# Nanobody changes against a HicB-like antitoxin

The target was the HicB-like antitoxin of toxin-antitoxin system domain-containing protein from Terriglobia.

Target sequence, possibly a single domain: MEHYQALFEPDRKAGGYVVTFPDFGYGVTQGETDEEAMDMAQDLLMLTIGDYIREGKQLPAPSRRRRAKFRCVLLPALQSAKVDLYTAFLAAGLKKAEFARRIGIPKTHIERLFSLRHHSRLDQIEAALRVLGKRLHVEVRPAA

Starting nanobody, numbered sequentially along the chain: EVQLVESGGGLVQAGGSLRLSCVASGIDIEKSLHAWYRQPPGNERDWVATIRKERTRYADSVKGRFTVSRDNAKNTLYLQMNSLEPEDTATYYCWDSRDRIWGQGTLVTVSS

Folding the sequences together gives this model.
């Protein structure tokens, strides 16, 4: 999954941060500490991408910003894999019903695969990706 | 059913004041972050202010002029807008972060 950057704007009067995602054009959260603001940013990103998925929209391309106030926000691995599945599905130009038929599952199970709230099994995500001619590649990298 | 309804918009002269209301139903405003956005004519929606618990934050363009507050008993958010400028002309929207819903908006027109 490509990484989105959030703007962490310090609030000098109240302390903490206001956090926004410039690539999406809407969505705001706040946190009282660095740790809380990042947790809230991850939650906001997940919910905002979830809006796009529910609406069948293509995700905006992530921009790269170098100023210190911009920080990468990572989704958990399962949600990142689901976003990659969704992106590959859109690029394939299939309708959900046709995609479900090619996988061999009910259409409602496709909705679960795309839902960032639903706990899908990794082998189900891999099976869906194989129908699209894709496979997951997993890396472990240093946290910073 | 979760719903947000804005009201209180209208025509006002520059330098004037308006108070917008956002009445929530089906959610408890005390438990969520809420925001005010505005959409100037022909433009994108811009963030204006947030409130979470007792913490309020504001866009630079409105700091010192706008105040967000809430009345938990009425399940209502407010945006007090003072020293209005023609650049504040927009449709104002209330947004709930938890349920990801918008109100239908209320138009504010500031005449010079």
């Amino acid at each position: 999954m490509e990484h989105y950057q959030a703007l962490f704007e310090p609030d000098r009067k109240a302390g903490g941060y206001v956090v926004t995602f410039p690539d999406f054009g809407y969505g705001v959260t706040q946190g009282e500490t660095d740790e809380e603001a990042m947790d809230m940013a991850q939650d906001l990103l997940m919910l905002t991408i979830g809006d796009y998925i529910r609406e069948g929209k293509q995700l905006p391309a992530p921009s790269r910003r170098r100023r210190a106030k911009f920080r990468c926000v990572l989704l958990p691995a399962l949600q990142s894999a689901k976003v990659d599945l969704y992106t590959a599905f859109l690029a394939a130009g299939l309708k959900k019903a046709e995609f479900a038929r090619r996988i061999g599952i009910p259409k409602t199970h496709i909705e679960r695969l795309f839902s960032l709230r639903h706990h899908s099994r990794l082998d189900q995500i891999e099976a869906a990706l194989r129908v699209l001619g894709k496979r997951l590649h997993v890396e472990v990298r240093p946290a910073a | 059913e979760v719903q947000l309804v804005e009201s209180g918009g209208g025509l006002v002269q520059a330098g004037g004041s308006l108070r917008l209301s956002c009445v929530a139903s089906g959610i408890d405003i005390e438990k969520s972050l809420h925001a005010w956005y505005r959409q100037p004519p022909g433009n994108e929606r811009d963030w204006v202010a947030t409130i979470r618990k007792e913490r309020t934050r504001y866009a630079d363009s409105v700091k010192g002029r706008f105040t967000v507050s809430r009345d938990n008993a009425k399940n209502t958010l407010y945006l007090q807008m003072n020293s209005l400028e023609p650049e504040d002309t927009a449709t104002y929207y209330c947004w709930d972060s938890r349920d990801r819903i918008w109100g239908q908006g209320t138009l504010v027109t500031v005449s010079s």

All structures and outcomes here were computed, and none was measured.

## Round 1: p.Arg52Tyr + p.Arg57Tyr + p.Arg100Phe

Replacing three binder arginines with aromatic residues sent computed binding sharply down. In CDR2, Arg52 had formed a salt bridge with target Glu36, and Arg57 with target Asp11 and Glu32. In CDR3, Arg100 had paired with target Asp51.

The variant could not be placed reliably on the target. Removing three positive charges from beside an acidic surface was a plausible cause, though no single change could be blamed. The starting design remained the baseline.

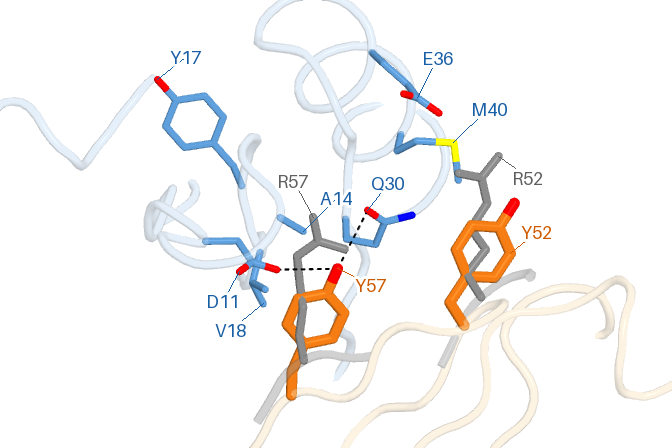
The changes p.Arg57Tyr + p.Arg52Tyr near target Asp11, Val18, Gln30 and Glu36, with old side chains gray, new ones orange and target residues blue. Dashes in these pictures mark polar contacts in a single prediction; the discussion ignores those that don't recur across predictions.

## Round 2: p.Arg100Gln

Glutamine at binder position 100 had a large positive predicted effect. It gave up arginine's salt bridge to target Asp51 and hydrogen bond to Thr48, yet lay against both residues and Leu47 on the same helix. Binder Trp95 also gained packing with target Tyr26 and Leu44.

The shorter, neutral side chain may have let CDR3 settle more snugly, outweighing the lost charge pair. This variant became the baseline.

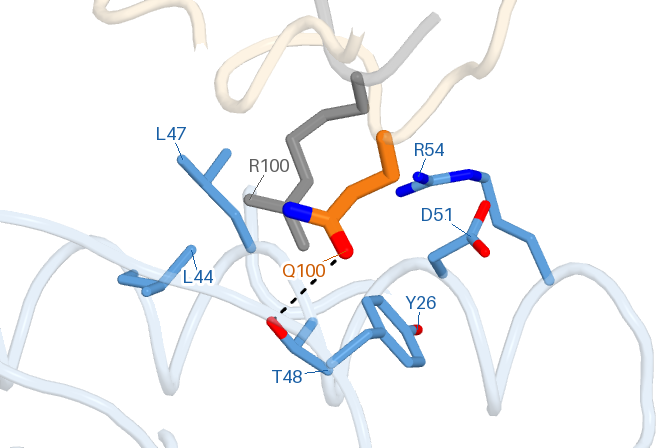
The change p.Arg100Gln beside target Leu47, Thr48 and Asp51.

## Round 3: p.Thr50Ser + p.Arg52Asn + p.Arg57Ile

Computed binding fell steeply with these three CDR2 changes. In the baseline, binder Thr50 touched target Val28 and hydrogen-bonded to Gln30, while the two arginines paired with target Asp11, Glu32 and Glu36.

No dependable pose emerged to show new contacts. Neither asparagine nor isoleucine can form a salt bridge, so lost charge pairing probably contributed.

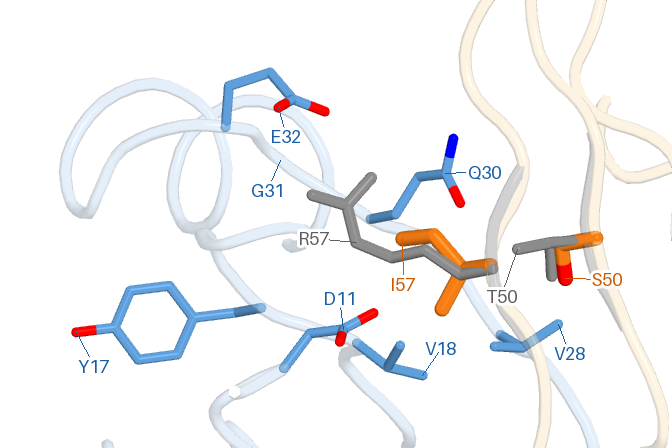
The changes p.Arg57Ile + p.Thr50Ser, overlaid on the baseline pose, near target Asp11, Val28, Gln30 and Glu32.

## Round 4: p.Arg52Leu + p.Ser97Asn + p.Gln100Arg

The predicted effect of this trio was strongly negative. Binder Leu52 only grazed target Gln30, whereas arginine had reached Glu36 and Met40. In CDR3, Asn97 made only marginal contact, as serine had.

Restoring binder Arg100 brought back its bonds to target Thr48 and Asp51, while binder Trp95 lost target Leu44. That echoed round 2 in reverse, although the other changes may have shared the blame.

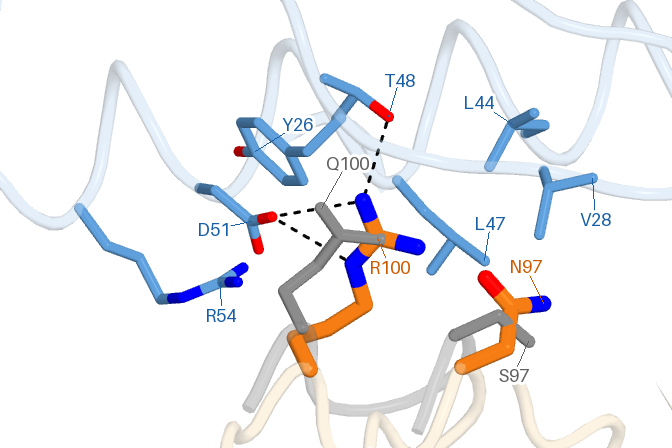
The changes p.Gln100Arg + p.Ser97Asn facing target Leu44, Leu47, Thr48 and Asp51.

## Round 5: p.Arg52Thr + p.Gln100Thr

With threonine at both binder positions, computed binding went far down. Arg52 had reached target Glu36 and Met40, and Gln100 had rested on target Leu47, Thr48 and Asp51. Short, branched threonine may have been unable to span those gaps, but the pose was too uncertain to tell.

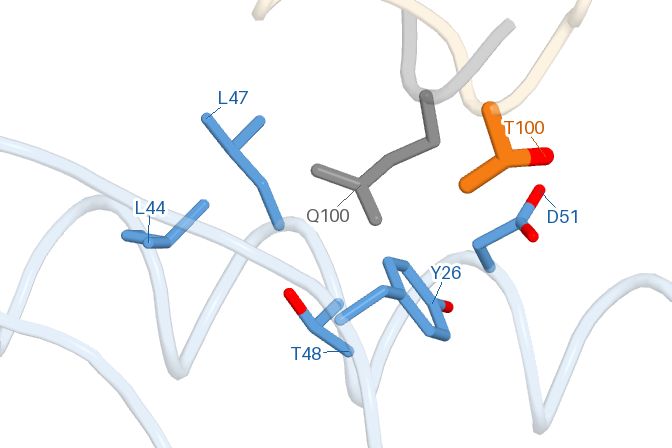
The change p.Gln100Thr, overlaid on the baseline pose, near target Leu47, Thr48 and Asp51.

## Round 6: p.Thr50Asp

Aspartate at binder position 50 had a negative predicted effect. Threonine's hydrogen bond to target Gln30 disappeared, its packing with Val28 dwindled, and the nanobody adopted a different pose. A carboxylate is costly to bury, and it probably sat poorly beside a valine on an already acidic target face.

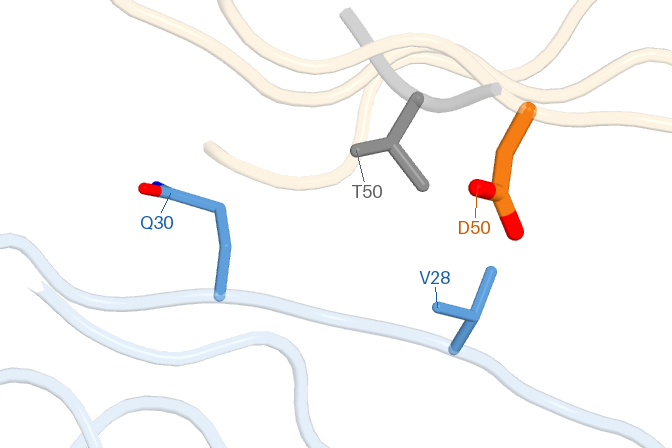
The change p.Thr50Asp next to target Val28 and Gln30.

## Round 7: p.Arg55Phe

Computed binding went down when this CDR2 arginine became phenylalanine. Arg55 had formed salt bridges with target Glu32 and Glu36, plus a backbone hydrogen bond to Gln30. Phe55 instead lay against target Glu9 and Val18 in a different pose, suggesting that the positive charge had helped position the loop.

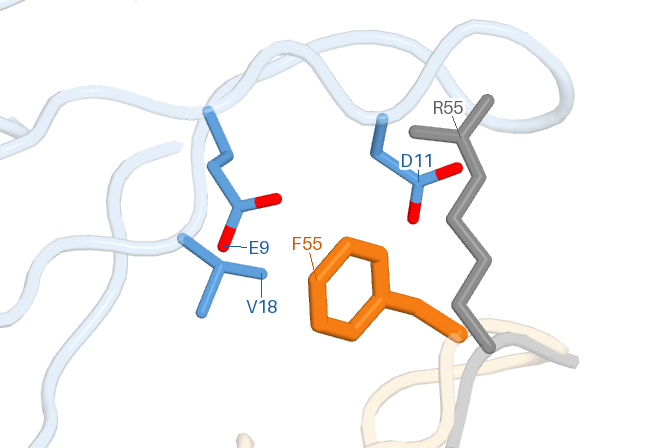
The change p.Arg55Phe, with the old binder overlaid on the new pose, near target Glu9, Asp11 and Val18.

## Round 8: p.Asp99Gly

The predicted effect of glycine at this CDR3 position was roughly neutral. Neither the old nor the new residue made lasting contact with the target, which probably explained the tolerance. The baseline kept Asp99.

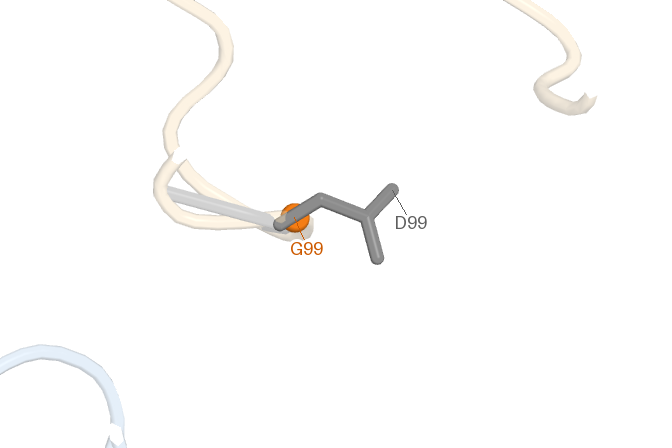
The change p.Asp99Gly, with no target residue close enough to draw.

## Round 9: p.Thr50Ser + p.Ser97Gln + p.Arg98Phe

Together these changes brought computed binding down heavily. Binder Ser50 lost threonine's packing and hydrogen bond. Binder positions 97 and 98, previously marginal, both gained contact with target Met40, and Gln97 hydrogen-bonded to target Thr29.

Elsewhere, binder Arg55 picked up target Ala14, but binder Tyr37, Trp95 and Gln100 lost packing with target Val28, Tyr26 and Asp51, respectively. The new contacts seemed to come at the expense of more useful ones.

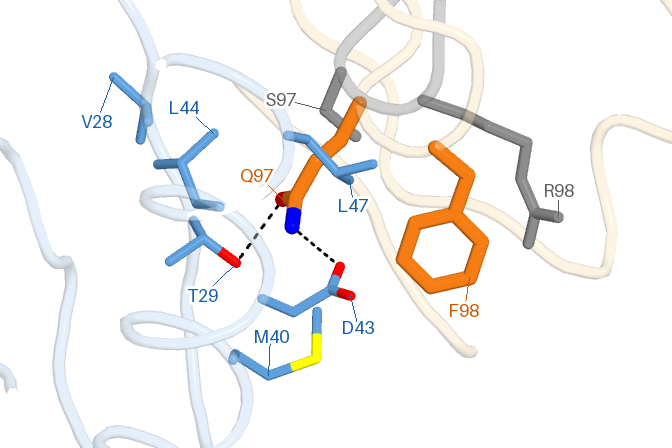
The changes p.Ser97Gln + p.Arg98Phe beside target Thr29, Met40, Leu44 and Leu47.

## Round 10: p.Thr50Tyr + p.Ser97Tyr

Two new tyrosines had a strongly negative predicted effect. Locally they looked productive: binder Tyr50 covered target Val18, Val28 and Gln30, while binder Tyr97 hydrogen-bonded to target Asp43 and pressed against Leu44 and Leu47.

However, target Gln30 lost its hydrogen bonds with binder positions 50 and 55, and its packing with binder Leu33 and Arg57. The bulky rings may have propped the surfaces apart.

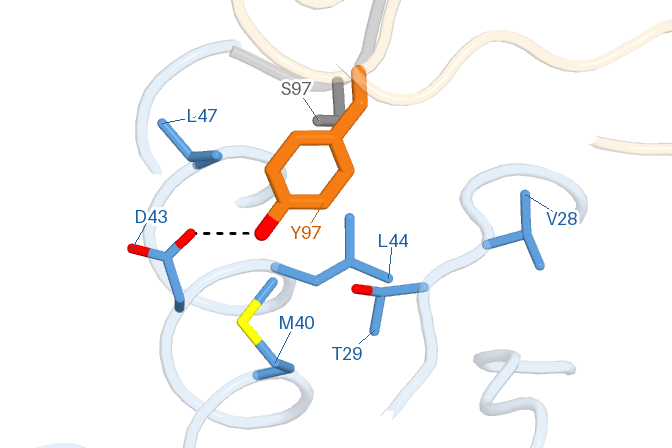
The change p.Ser97Tyr near target Asp43, Leu44 and Leu47.

## Round 11: p.Arg57Lys + p.Ser97Ala

Computed binding went up with this conservative pair. Binder Lys57 preserved arginine's contacts, including salt bridges to target Asp11 and Glu32 and a hydrogen bond to the Gly15 backbone. Binder Ala97, like serine, only brushed target Leu44 and Leu47.

Binder Arg52 gained packing with target Gln30, while binder Thr50 loosened from target Val28 and Gln30. These contacts did not clearly explain the gain. Both changes entered the baseline.

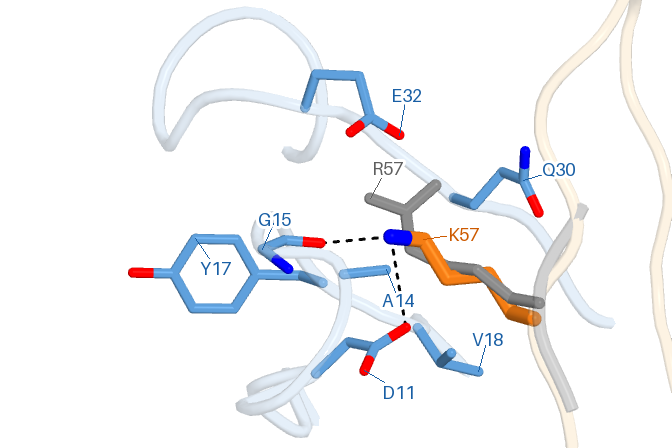
The change p.Arg57Lys among target Asp11, Gly15, Val18, Gln30 and Glu32.

## Round 12: p.Trp95Leu

Leucine in place of this CDR3 tryptophan drove computed binding far down. Trp95 had spanned target Tyr26, Gly27, Val28 and Leu44, touching a loop, a strand and a helix at once. Leu95 scarcely reached target Val28, and the pose changed. Hydrophobicity alone apparently could not replace the broad, flat ring.

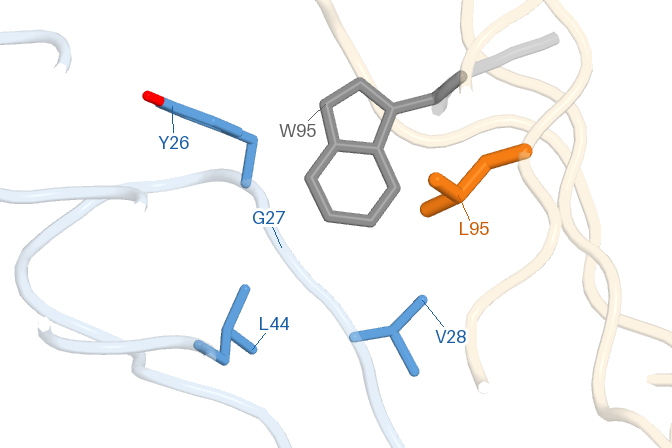
The change p.Trp95Leu facing target Tyr26, Gly27, Val28 and Leu44.

## Round 13: p.Arg52Tyr + p.Lys53Arg

For this CDR2 pair, the predicted effect was large and negative. Binder Arg52 had paired with target Glu36 and touched Gln30 and Met40, whereas binder Lys53 had no stable partner. Losing the salt bridge was a possible cause, but the variant gave no trustworthy pose to inspect.

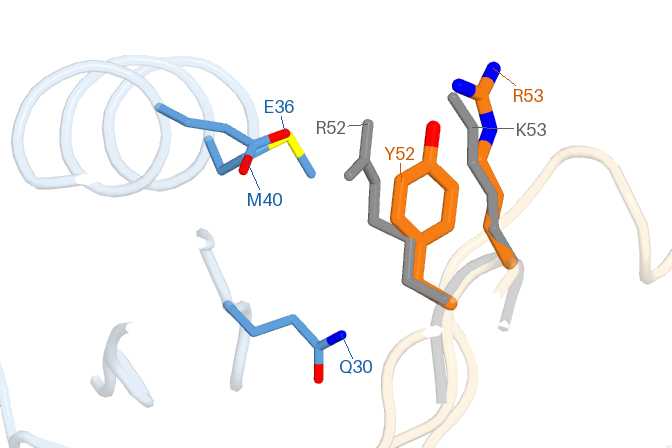
The changes p.Arg52Tyr + p.Lys53Arg, overlaid on the baseline pose, near target Gln30, Glu36 and Met40.

## Round 14: p.His34Gln + p.Thr50Ile + p.Arg52Tyr

This combination had a positive predicted effect. Binder Ile50 sat against target Val18 and Val28, a hydrophobic match where threonine had made little contact. Binder Tyr52 retained contact with target Met40, and binder Arg55 took over the salt bridge to target Glu36. Position 34 in CDR1 had no steady target contact before or after. A few contacts were lost, including binder Arg55's backbone hydrogen bond to target Gln30.

Tyr52 had featured in the steep drops of rounds 1 and 13, so context appeared to matter. Ile50 may have compensated for the missing arginine, but it was never tried alone. All three changes joined the baseline.

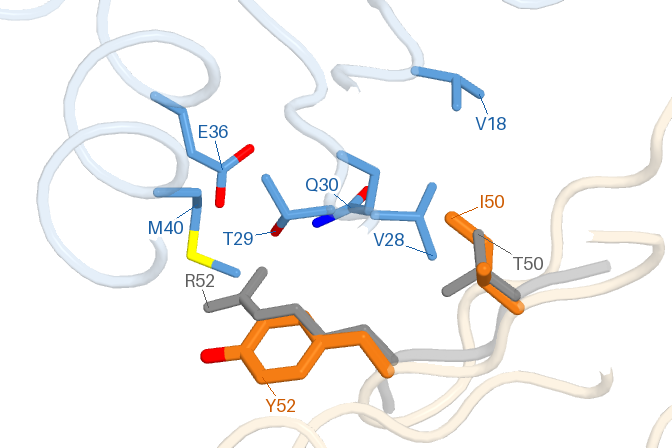
The changes p.Arg52Tyr + p.Thr50Ile beside target Val18, Val28, Glu36 and Met40.

## Round 15: p.Trp95Tyr

Computed binding dropped sharply with tyrosine at binder position 95. Tyr95 kept target Gly27 but lost Tyr26, Val28 and Leu44, and the pose shifted. Taken with the leucine result, this suggested that the site needed tryptophan's size and shape, which a smaller aromatic ring could not supply.

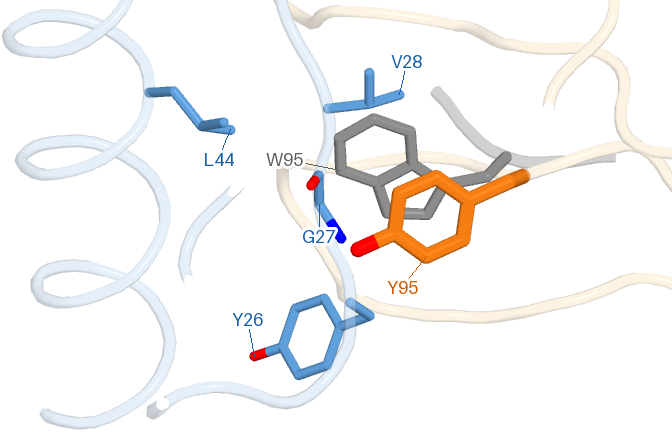
The change p.Trp95Tyr near target Tyr26, Gly27, Val28 and Leu44.

## The resulting design

The best design came from round 14 and carried p.His34Gln + p.Thr50Ile + p.Arg52Tyr + p.Arg57Lys + p.Ser97Ala + p.Arg100Gln. Its computed binding was far above that of the start, and its interface was predicted with confidence.

Final sequence: EVQLVESGGGLVQAGGSLRLSCVASGIDIEKSLQAWYRQPPGNERDWVAIIYKERTKYADSVKGRFTVSRDNAKNTLYLQMNSLEPEDTATYYCWDARDQIWGQGTLVTVSS

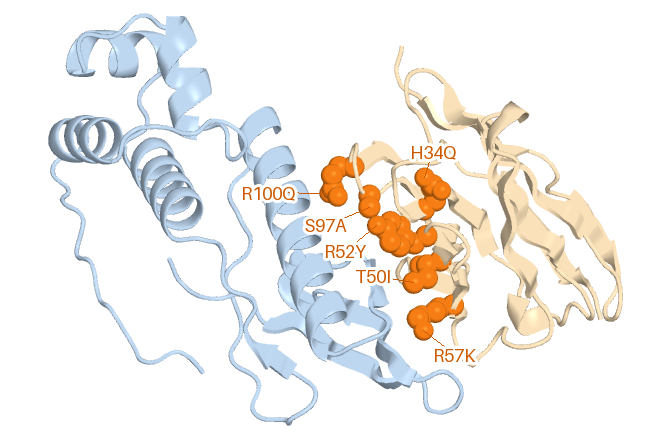
The whole final complex, with the target pale blue, the binder pale orange and side chains that differ from the start as orange spheres.

## What the predictions favored

The predictions favored a hydrophobic center, with binder Trp95 across target Tyr26, Gly27, Val28 and Leu44, and binder Ile50 on target Val18 and Val28. Framework residues Tyr37, Trp47 and Trp102 contacted the same patch but were never varied.

Beside that center, they favored positive side chains at binder positions 55 and 57, facing target Asp11, Glu32 and Glu36. At binder position 100, neutral glutamine suited the target helix better than arginine. Binder position 52 accommodated arginine, or tyrosine when accompanied by Ile50 and Gln34.

They disfavored shrinking binder Trp95, placing aspartate at 50 or putting phenylalanine at 55. Larger residues at 97 and the removal of several CDR2 charges also fared poorly, though both were tried only in combinations. Added contacts tended not to pay when established packing was lost.